# Tuning an antibody against a DUF2000 protein

A tyrosine sits almost at the N-terminal tip of our target, a bacterial DUF2000 domain-containing protein, offering an antibody both an aromatic ring and a hydroxyl. All structures and binding outcomes here are computed, not measured.

Target sequence: MYNENNEFLTVLSEVPTRCTIIMNSSLSGGLLANAIAVIALTAGRRHPVLLGEPLIDASGEAHPGLIPTGIPMLCTTQDDLQALRKAALEKGCDVIDFPVEGQKTKNYEEFLAITKDIPSEDMNYLGIALVGAKNKISKLTGKCEMIK

Starting antibody Fv: VH: DVQLQESGPSLVKPSQTLSLTCSVTGDSITRVRRSWIRKFPGNRLEYMGFVDFAGNVNYNPSLKSRISITRDTSKNQYYLDLNSVTTEDTATYYCANGDFDYWGQGTLVTVSA VL: DIVLTQSPATLSVTPGNSVSLSCRASQSVQAKLHWYQQKSHESPRLLIKYTSTRESGIPSRFSGSGSGTDFTLSINSVETEDFGMYFCQQLGYLPLTFGGGTKLEIK

Here is the predicted structure of the unmutated complex.
Amino acid sequence: MYNENNEFLTVLSEVPTRCTIIMNSSLSGGLLANAIAVIALTAGRRHPVLLGEPLIDASGEAHPGLIPTGIPMLCTTQDDLQALRKAALEKGCDVIDFPVEGQKTKNYEEFLAITKDIPSEDMNYLGIALVGAKNKISKLTGKCEMIK
Amino acid sequence: DVQLQESGPSLVKPSQTLSLTCSVTGDSITRVRRSWIRKFPGNRLEYMGFVDFAGNVNYNPSLKSRISITRDTSKNQYYLDLNSVTTEDTATYYCANGDFDYWGQGTLVTVSA
Amino acid sequence: DIVLTQSPATLSVTPGNSVSLSCRASQSVQAKLHWYQQKSHESPRLLIKYTSTRESGIPSRFSGSGSGTDFTLSINSVETEDFGMYFCQQLGYLPLTFGGGTKLEIK
Repeated sequence: MYNENNEFLTVLSEVPTRCTIIMNSSLSGGLLANAIAVIALTAGRRHPVLLGEPLIDASGEAHPGLIPTGIPMLCTTQDDLQALRKAALEKGCDVIDFPVEGQKTKNYEEFLAITKDIPSEDMNYLGIALVGAKNKISKLTGKCEMIK
Repeated sequence: DVQLQESGPSLVKPSQTLSLTCSVTGDSITRVRRSWIRKFPGNRLEYMGFVDFAGNVNYNPSLKSRISITRDTSKNQYYLDLNSVTTEDTATYYCANGDFDYWGQGTLVTVSA
Repeated sequence: DIVLTQSPATLSVTPGNSVSLSCRASQSVQAKLHWYQQKSHESPRLLIKYTSTRESGIPSRFSGSGSGTDFTLSINSVETEDFGMYFCQQLGYLPLTFGGGTKLEIK
């Protein structure tokens, strides 16, 4: 739902068909898993249309809908993440980014405070999600590797 | 192949409701966001509001108490209602697509006694 | 509301020369800025979306650049059909807002 205040416009011009997550290749293990989950939660909140219909079982019970397309999970370098974020914005995708400071601060208040001191061009990311048209996202991410 | 066409009265009296229709051909109105924009004398453009592909609306706060945007998917049309108009609402009114890649031809609405 | 300031207000140019039109936002809109041309008695025509992506059918002499708060529309080798009004629009924050326009006229 939209507010009347100065809010980010998060709804895309057309219905999104893809959510792809691209992580910094330097992350692994639990830190990687947590960062992916945080990014995905925000992407789902911003784009609830990504979720499918409820799953109805044989007893007639409805289970919450899931993303029908899945979420491709890729990795690349820090420099490529910054370039990819810029390119995706210029193609009209929504970008959910996770600044590196999120794993360096003790709480969200500190995260907010330190972020105020960083110009956009100096931001480094643990990862990003791209939401938008499947063909645009596939083209943008064609050089990224799968997370293994 | 996508076309948008505004229709409605060209003259409205102060205090009345301005009602316009945007008819869309070559595309489903639920595929993208659908917007209303107006251009005042003197070349000032103002975003009025939109209805998105899920049916949710956003209105410019300057118009929020007076504006309503609705749609009828069976007719492939969406609508603008602007209540309690004054002469300051005299403008050319446009409907437009999500990325504003397609615009209607525009319809001049004059508010005059 | 985010204010977009376009400069200059009027730009006179001889066909064949190149020009740059400026749009400055009161706060960062990232890349979410569109450029339009509007000729007399016509609807606005989308030229550039999301800062730099040329809309289908727009001649290659039109290009966009910038980021954040400072944006430029460039027209290389202006042709006589290019004169008219040019508007920028930000799509980063609600309400969406337009610049005041630059009139491009032939000298």

HC and LC mark the antibody's heavy and light chains, each numbered sequentially.

## LC L94A

Problem: Is LC L94A, in CDR-L3, predicted to improve on the starting design?

Solution: No, it's a step backward. Leucine rests against target Y2 and L9 and forms a backbone hydrogen bond with E7, while alanine only grazes E7. LC Y50 gains contact with target K91, but LC G92 loses its backbone bond to target L9. Leucine's bulk probably steadies this loop.

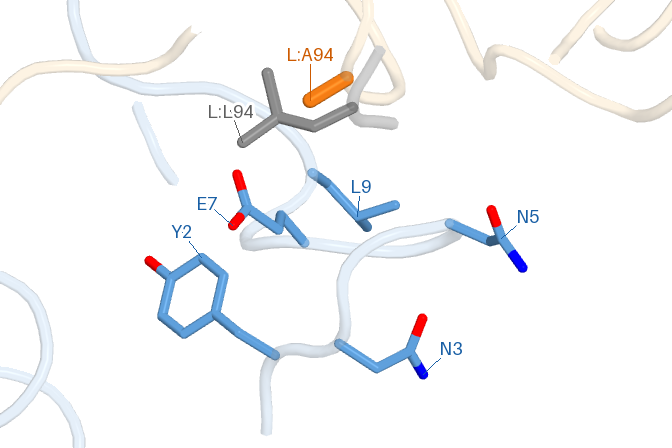
LC L94A near target Y2, E7 and L9, with the old side chain gray, the new one orange and the target blue. These views use one predicted model apiece and draw its polar contacts as dashes; the discussion ignores those that don't recur across predictions.

## HC R33L

Problem: Which way does HC R33L, in CDR-H1, move predicted binding?

Solution: Downward. Arginine hydrogen-bonds to the backbone of target V11 and L12 and pairs backbones with S13. Leucine touches target F8 instead. The salt bridge from HC R31 to target E14 and the bond from HC D99 to target S13 also go, suggesting a wider shift.

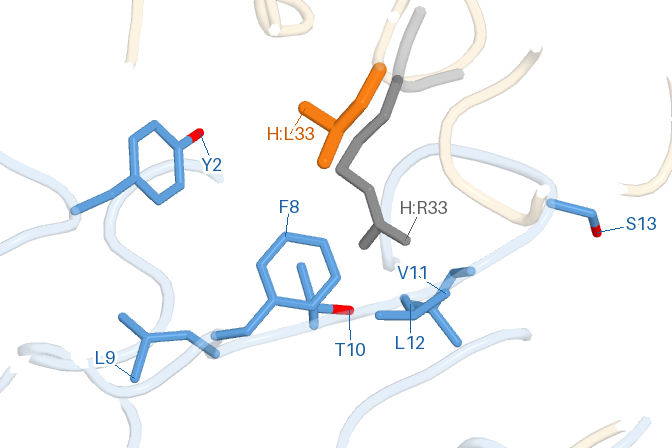
HC R33L beside target F8, V11, L12 and S13.

## HC R33I/LC Y50L

Problem: Is the HC R33I/LC Y50L mutant expected to hold the target as well as before?

Solution: No, far less well. The replacements remove the arginine that bonds to target V11 and L12 and the CDR-L2 ring lying against target E90 and G92. No reliable complex emerges, and this mutant alone cannot apportion the blame.

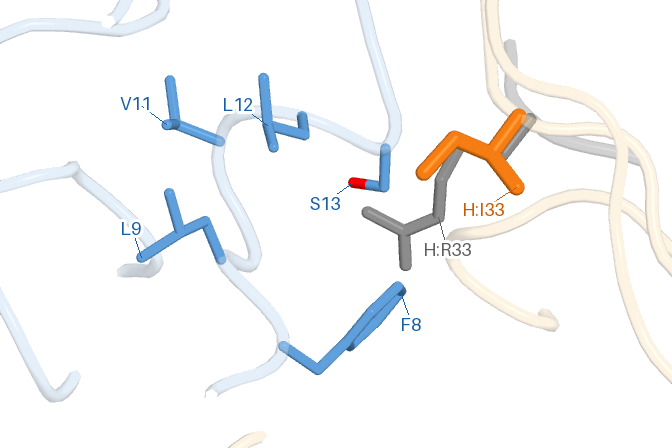
HC R33I with target V11, L12 and S13.

## LC L91Y

Problem: Does LC L91Y, in CDR-L3, beat the best design so far in the prediction?

Solution: No, it's a large step backward. Leucine only brushes target L9, yet with tyrosine the binding arrangement becomes uncertain. The ring may not fit, though the contacts cannot show this.

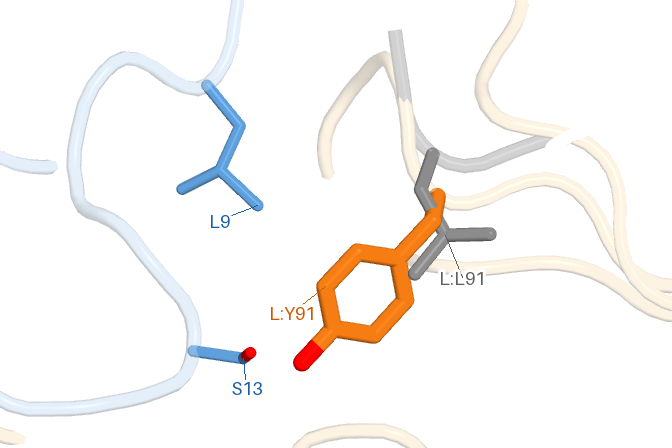
LC L91Y near target L9 and S13.

## LC Y50L

Problem: In which direction does LC Y50L alone shift modelled binding?

Solution: Sharply downward. Tyrosine covers target E90 and G92, at the end of a helix, and leucine yields no dependable pose. A flat ring probably suits this surface better. This replacement could by itself account for the earlier double mutant's drop.

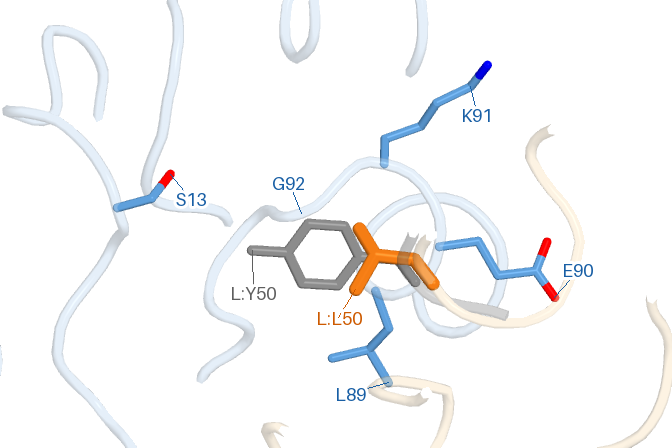
LC Y50L facing target E90, K91 and G92.

## LC L94R

Problem: Does LC L94R preserve the predicted grip?

Solution: No, it holds on less well. Arginine still reaches target L9 but gives up Y2 and the backbone bond to E7. As with alanine, LC G92 loses its bond to target L9. Hydrophobic shape seems to matter more than length, and we keep the starting design.

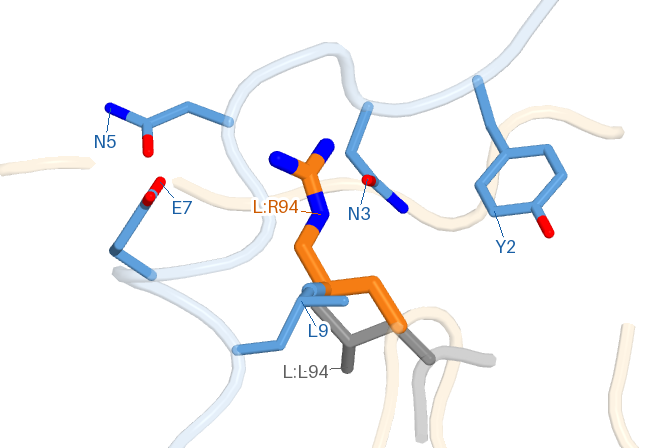
LC L94R near target Y2, E7 and L9.

## HC R31L/V32I/F53Y

Problem: Is HC R31L/V32I/F53Y a predicted improvement?

Solution: Yes, and it becomes the best design so far. HC 31 trades its salt bridge with target E14 for a backbone bond with V15. HC I32 stays against target E14 but eases off S13. In CDR-H2, HC Y53 keeps phenylalanine's contacts with target V11, E14, V15, P16 and V49 and adds a hydrogen bond to the L12 backbone. The backbone bonds may explain the gain, but no single replacement can be credited.

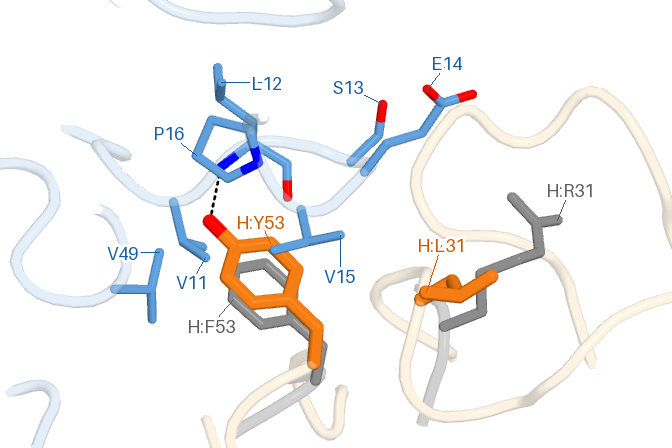
HC F53Y and R31L along target V11 to P16 and V49.

## HC R33L on HC R31L/V32I/F53Y

Problem: Where does HC R33L take predicted binding in this background?

Solution: Steeply downward. Leucine touches target V11 and S13 and keeps the S13 backbone pairing, but cannot make arginine's side-chain bonds to V11 and L12. HC Y53 also loses its bond to target L12. New contacts with target Y2 and E4 apparently do not compensate.

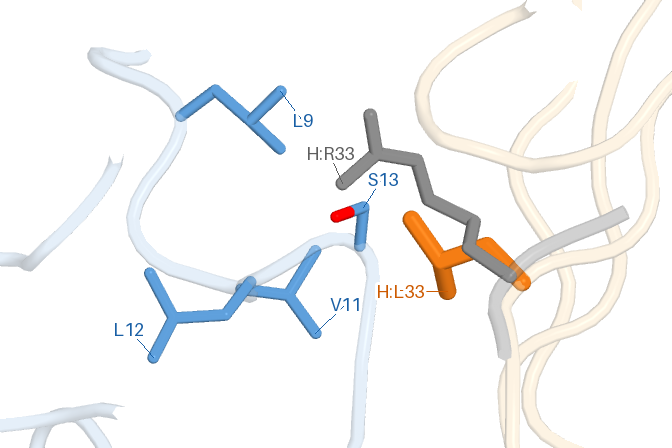
HC R33L beside target V11, L12 and S13.

## HC N56F

Problem: Is HC N56F, in CDR-H2, computed to hold on as well as the best design so far?

Solution: No, far less well. Asparagine skims target M1 and Y2, whereas phenylalanine finds no lasting contact. So little is lost that the contacts leave the size of the drop unexplained.

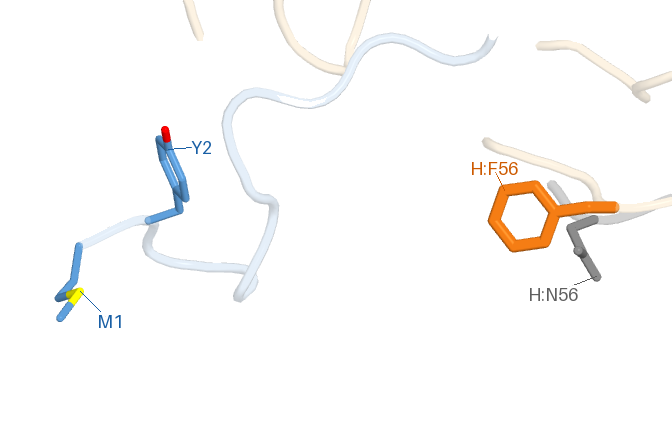
HC N56F near target M1 and Y2.

## HC N58I

Problem: Does HC N58I, in CDR-H2, improve modelled binding?

Solution: No, it's a step backward. Asparagine lies against target Y2, while isoleucine merely grazes E4. A branched side chain may sit awkwardly beside the target's N-terminal tail.

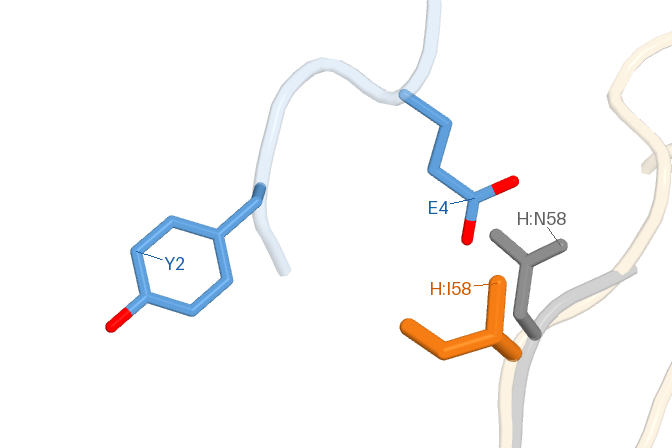
HC N58I near target Y2 and E4.

## LC K32R

Problem: Which way does predicted binding go with LC K32R, in CDR-L1?

Solution: Upward, so we keep it. Lysine hardly reaches target F8 and L9. Arginine settles against F8 and hydrogen-bonds to the L9 backbone, and HC L31 gains contact with target V15. The charge is unchanged, so arginine's flat, donor-rich tip probably makes the difference.

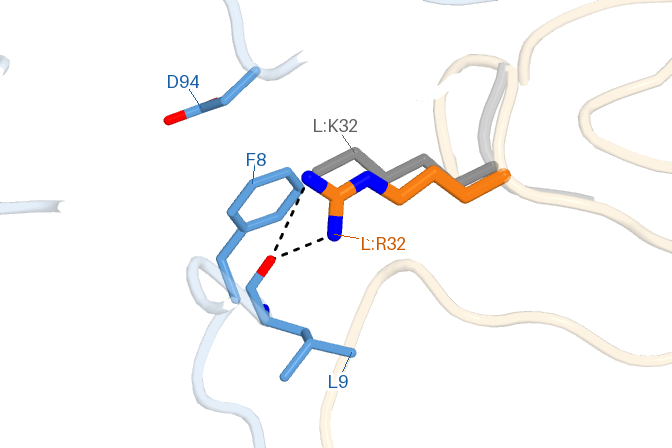
LC K32R with target F8, L9 and D94.

## HC I32K

Problem: Is HC I32K, in CDR-H1, expected to maintain the hold?

Solution: Yes, and it holds even better, so it is carried forward. Isoleucine by now only brushes target S13 and E14, whereas lysine lies against E14. Opposite charges plausibly help, though no salt bridge appears there. One does form elsewhere, between LC R32 and target D94.

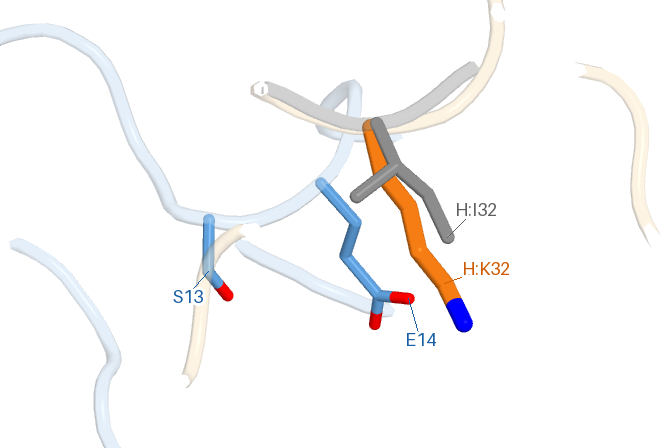
HC I32K beside target S13 and E14.

## HC R33L/N58G

Problem: Is HC R33L/N58G predicted to surpass the best design so far?

Solution: Yes, and both replacements stay. HC L33 gives up arginine's side-chain bonds but touches target V11 and pairs backbones with S13. HC 58 shifts its faint contact from target N3 to Y2. Nearby, HC N56 meets target Y2, while HC V57 touches M1 and pairs backbones with Y2. The bridge to target D94 is lost, as are the HC F50 contact with target L9 and an LC L94 backbone bond to target N6.

Glycine may let the tail draw closer. However, N58G is never tried alone, and the background has changed since R33L lowered predicted binding, so the credit remains uncertain.

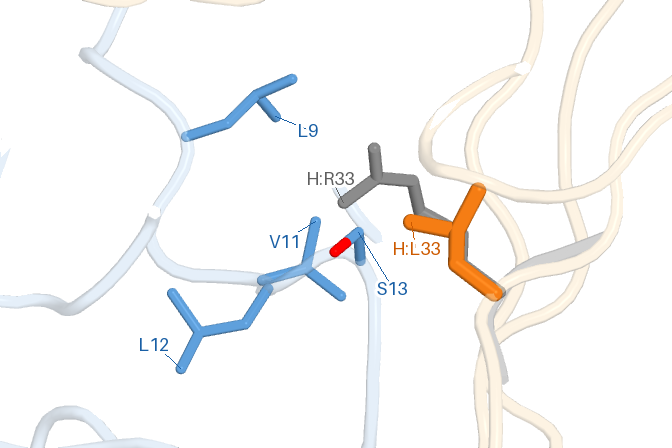
HC R33L with target V11, L12 and S13.

## HC Y53K/LC K49M

Problem: How does predicted binding move with HC Y53K/LC K49M?

Solution: Sharply downward, so both are discarded. HC Y53 spans target V11, E14, V15 and P16 and bonds to the L12 backbone, while the framework residue LC K49 just grazes target E90. The mutant has no trustworthy pose. Losing the ring is the likelier cause, but neither replacement is isolated.

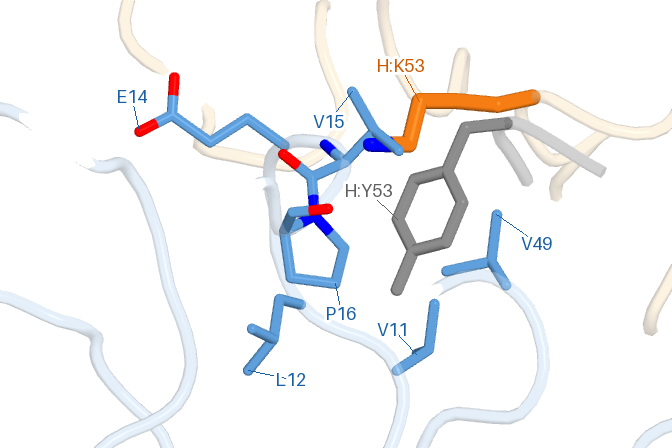
HC Y53K laid onto the earlier design's pose, with target V11, L12, E14, V15, P16 and V49.

## What this target wants

The best design overall combines HC R31L/V32K/R33L/F53Y/N58G with LC K32R. It is predicted to bind far better than the start, with a confidently modelled interface.

Final design: VH: DVQLQESGPSLVKPSQTLSLTCSVTGDSITLKLRSWIRKFPGNRLEYMGFVDYAGNVGYNPSLKSRISITRDTSKNQYYLDLNSVTTEDTATYYCANGDFDYWGQGTLVTVSA VL: DIVLTQSPATLSVTPGNSVSLSCRASQSVQARLHWYQQKSHESPRLLIKYTSTRESGIPSRFSGSGSGTDFTLSINSVETEDFGMYFCQQLGYLPLTFGGGTKLEIK

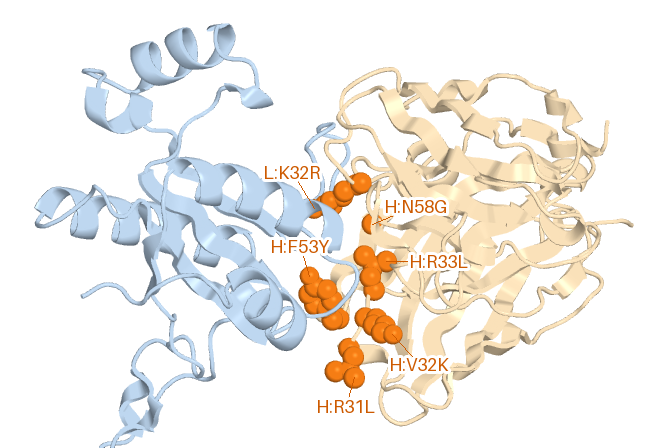
The whole final complex, with the target pale blue, the antibody pale orange and side chains that differ from the start as orange spheres.

The predictions favor gripping the backbone of the target's N-terminal stretch: HC V57 at Y2, LC R32 and G92 at L9, HC Y53 at L12, HC L33 at S13 and HC L31 at V15. HC D52 and D99 add hydrogen bonds to target Y2 and S13, as LC S52 and T53 do to target E90.

They also favor tyrosines at LC 50 and HC 53, leucine at LC 94, arginine at LC 32 and lysine at HC 32, beside target E14. Leucine at HC 33 is favored only in the design that also has glycine at HC 58. They disfavor aromatic rings at LC 91 and HC 56, isoleucine at HC 58, leucine at LC 50, and alanine or arginine at LC 94.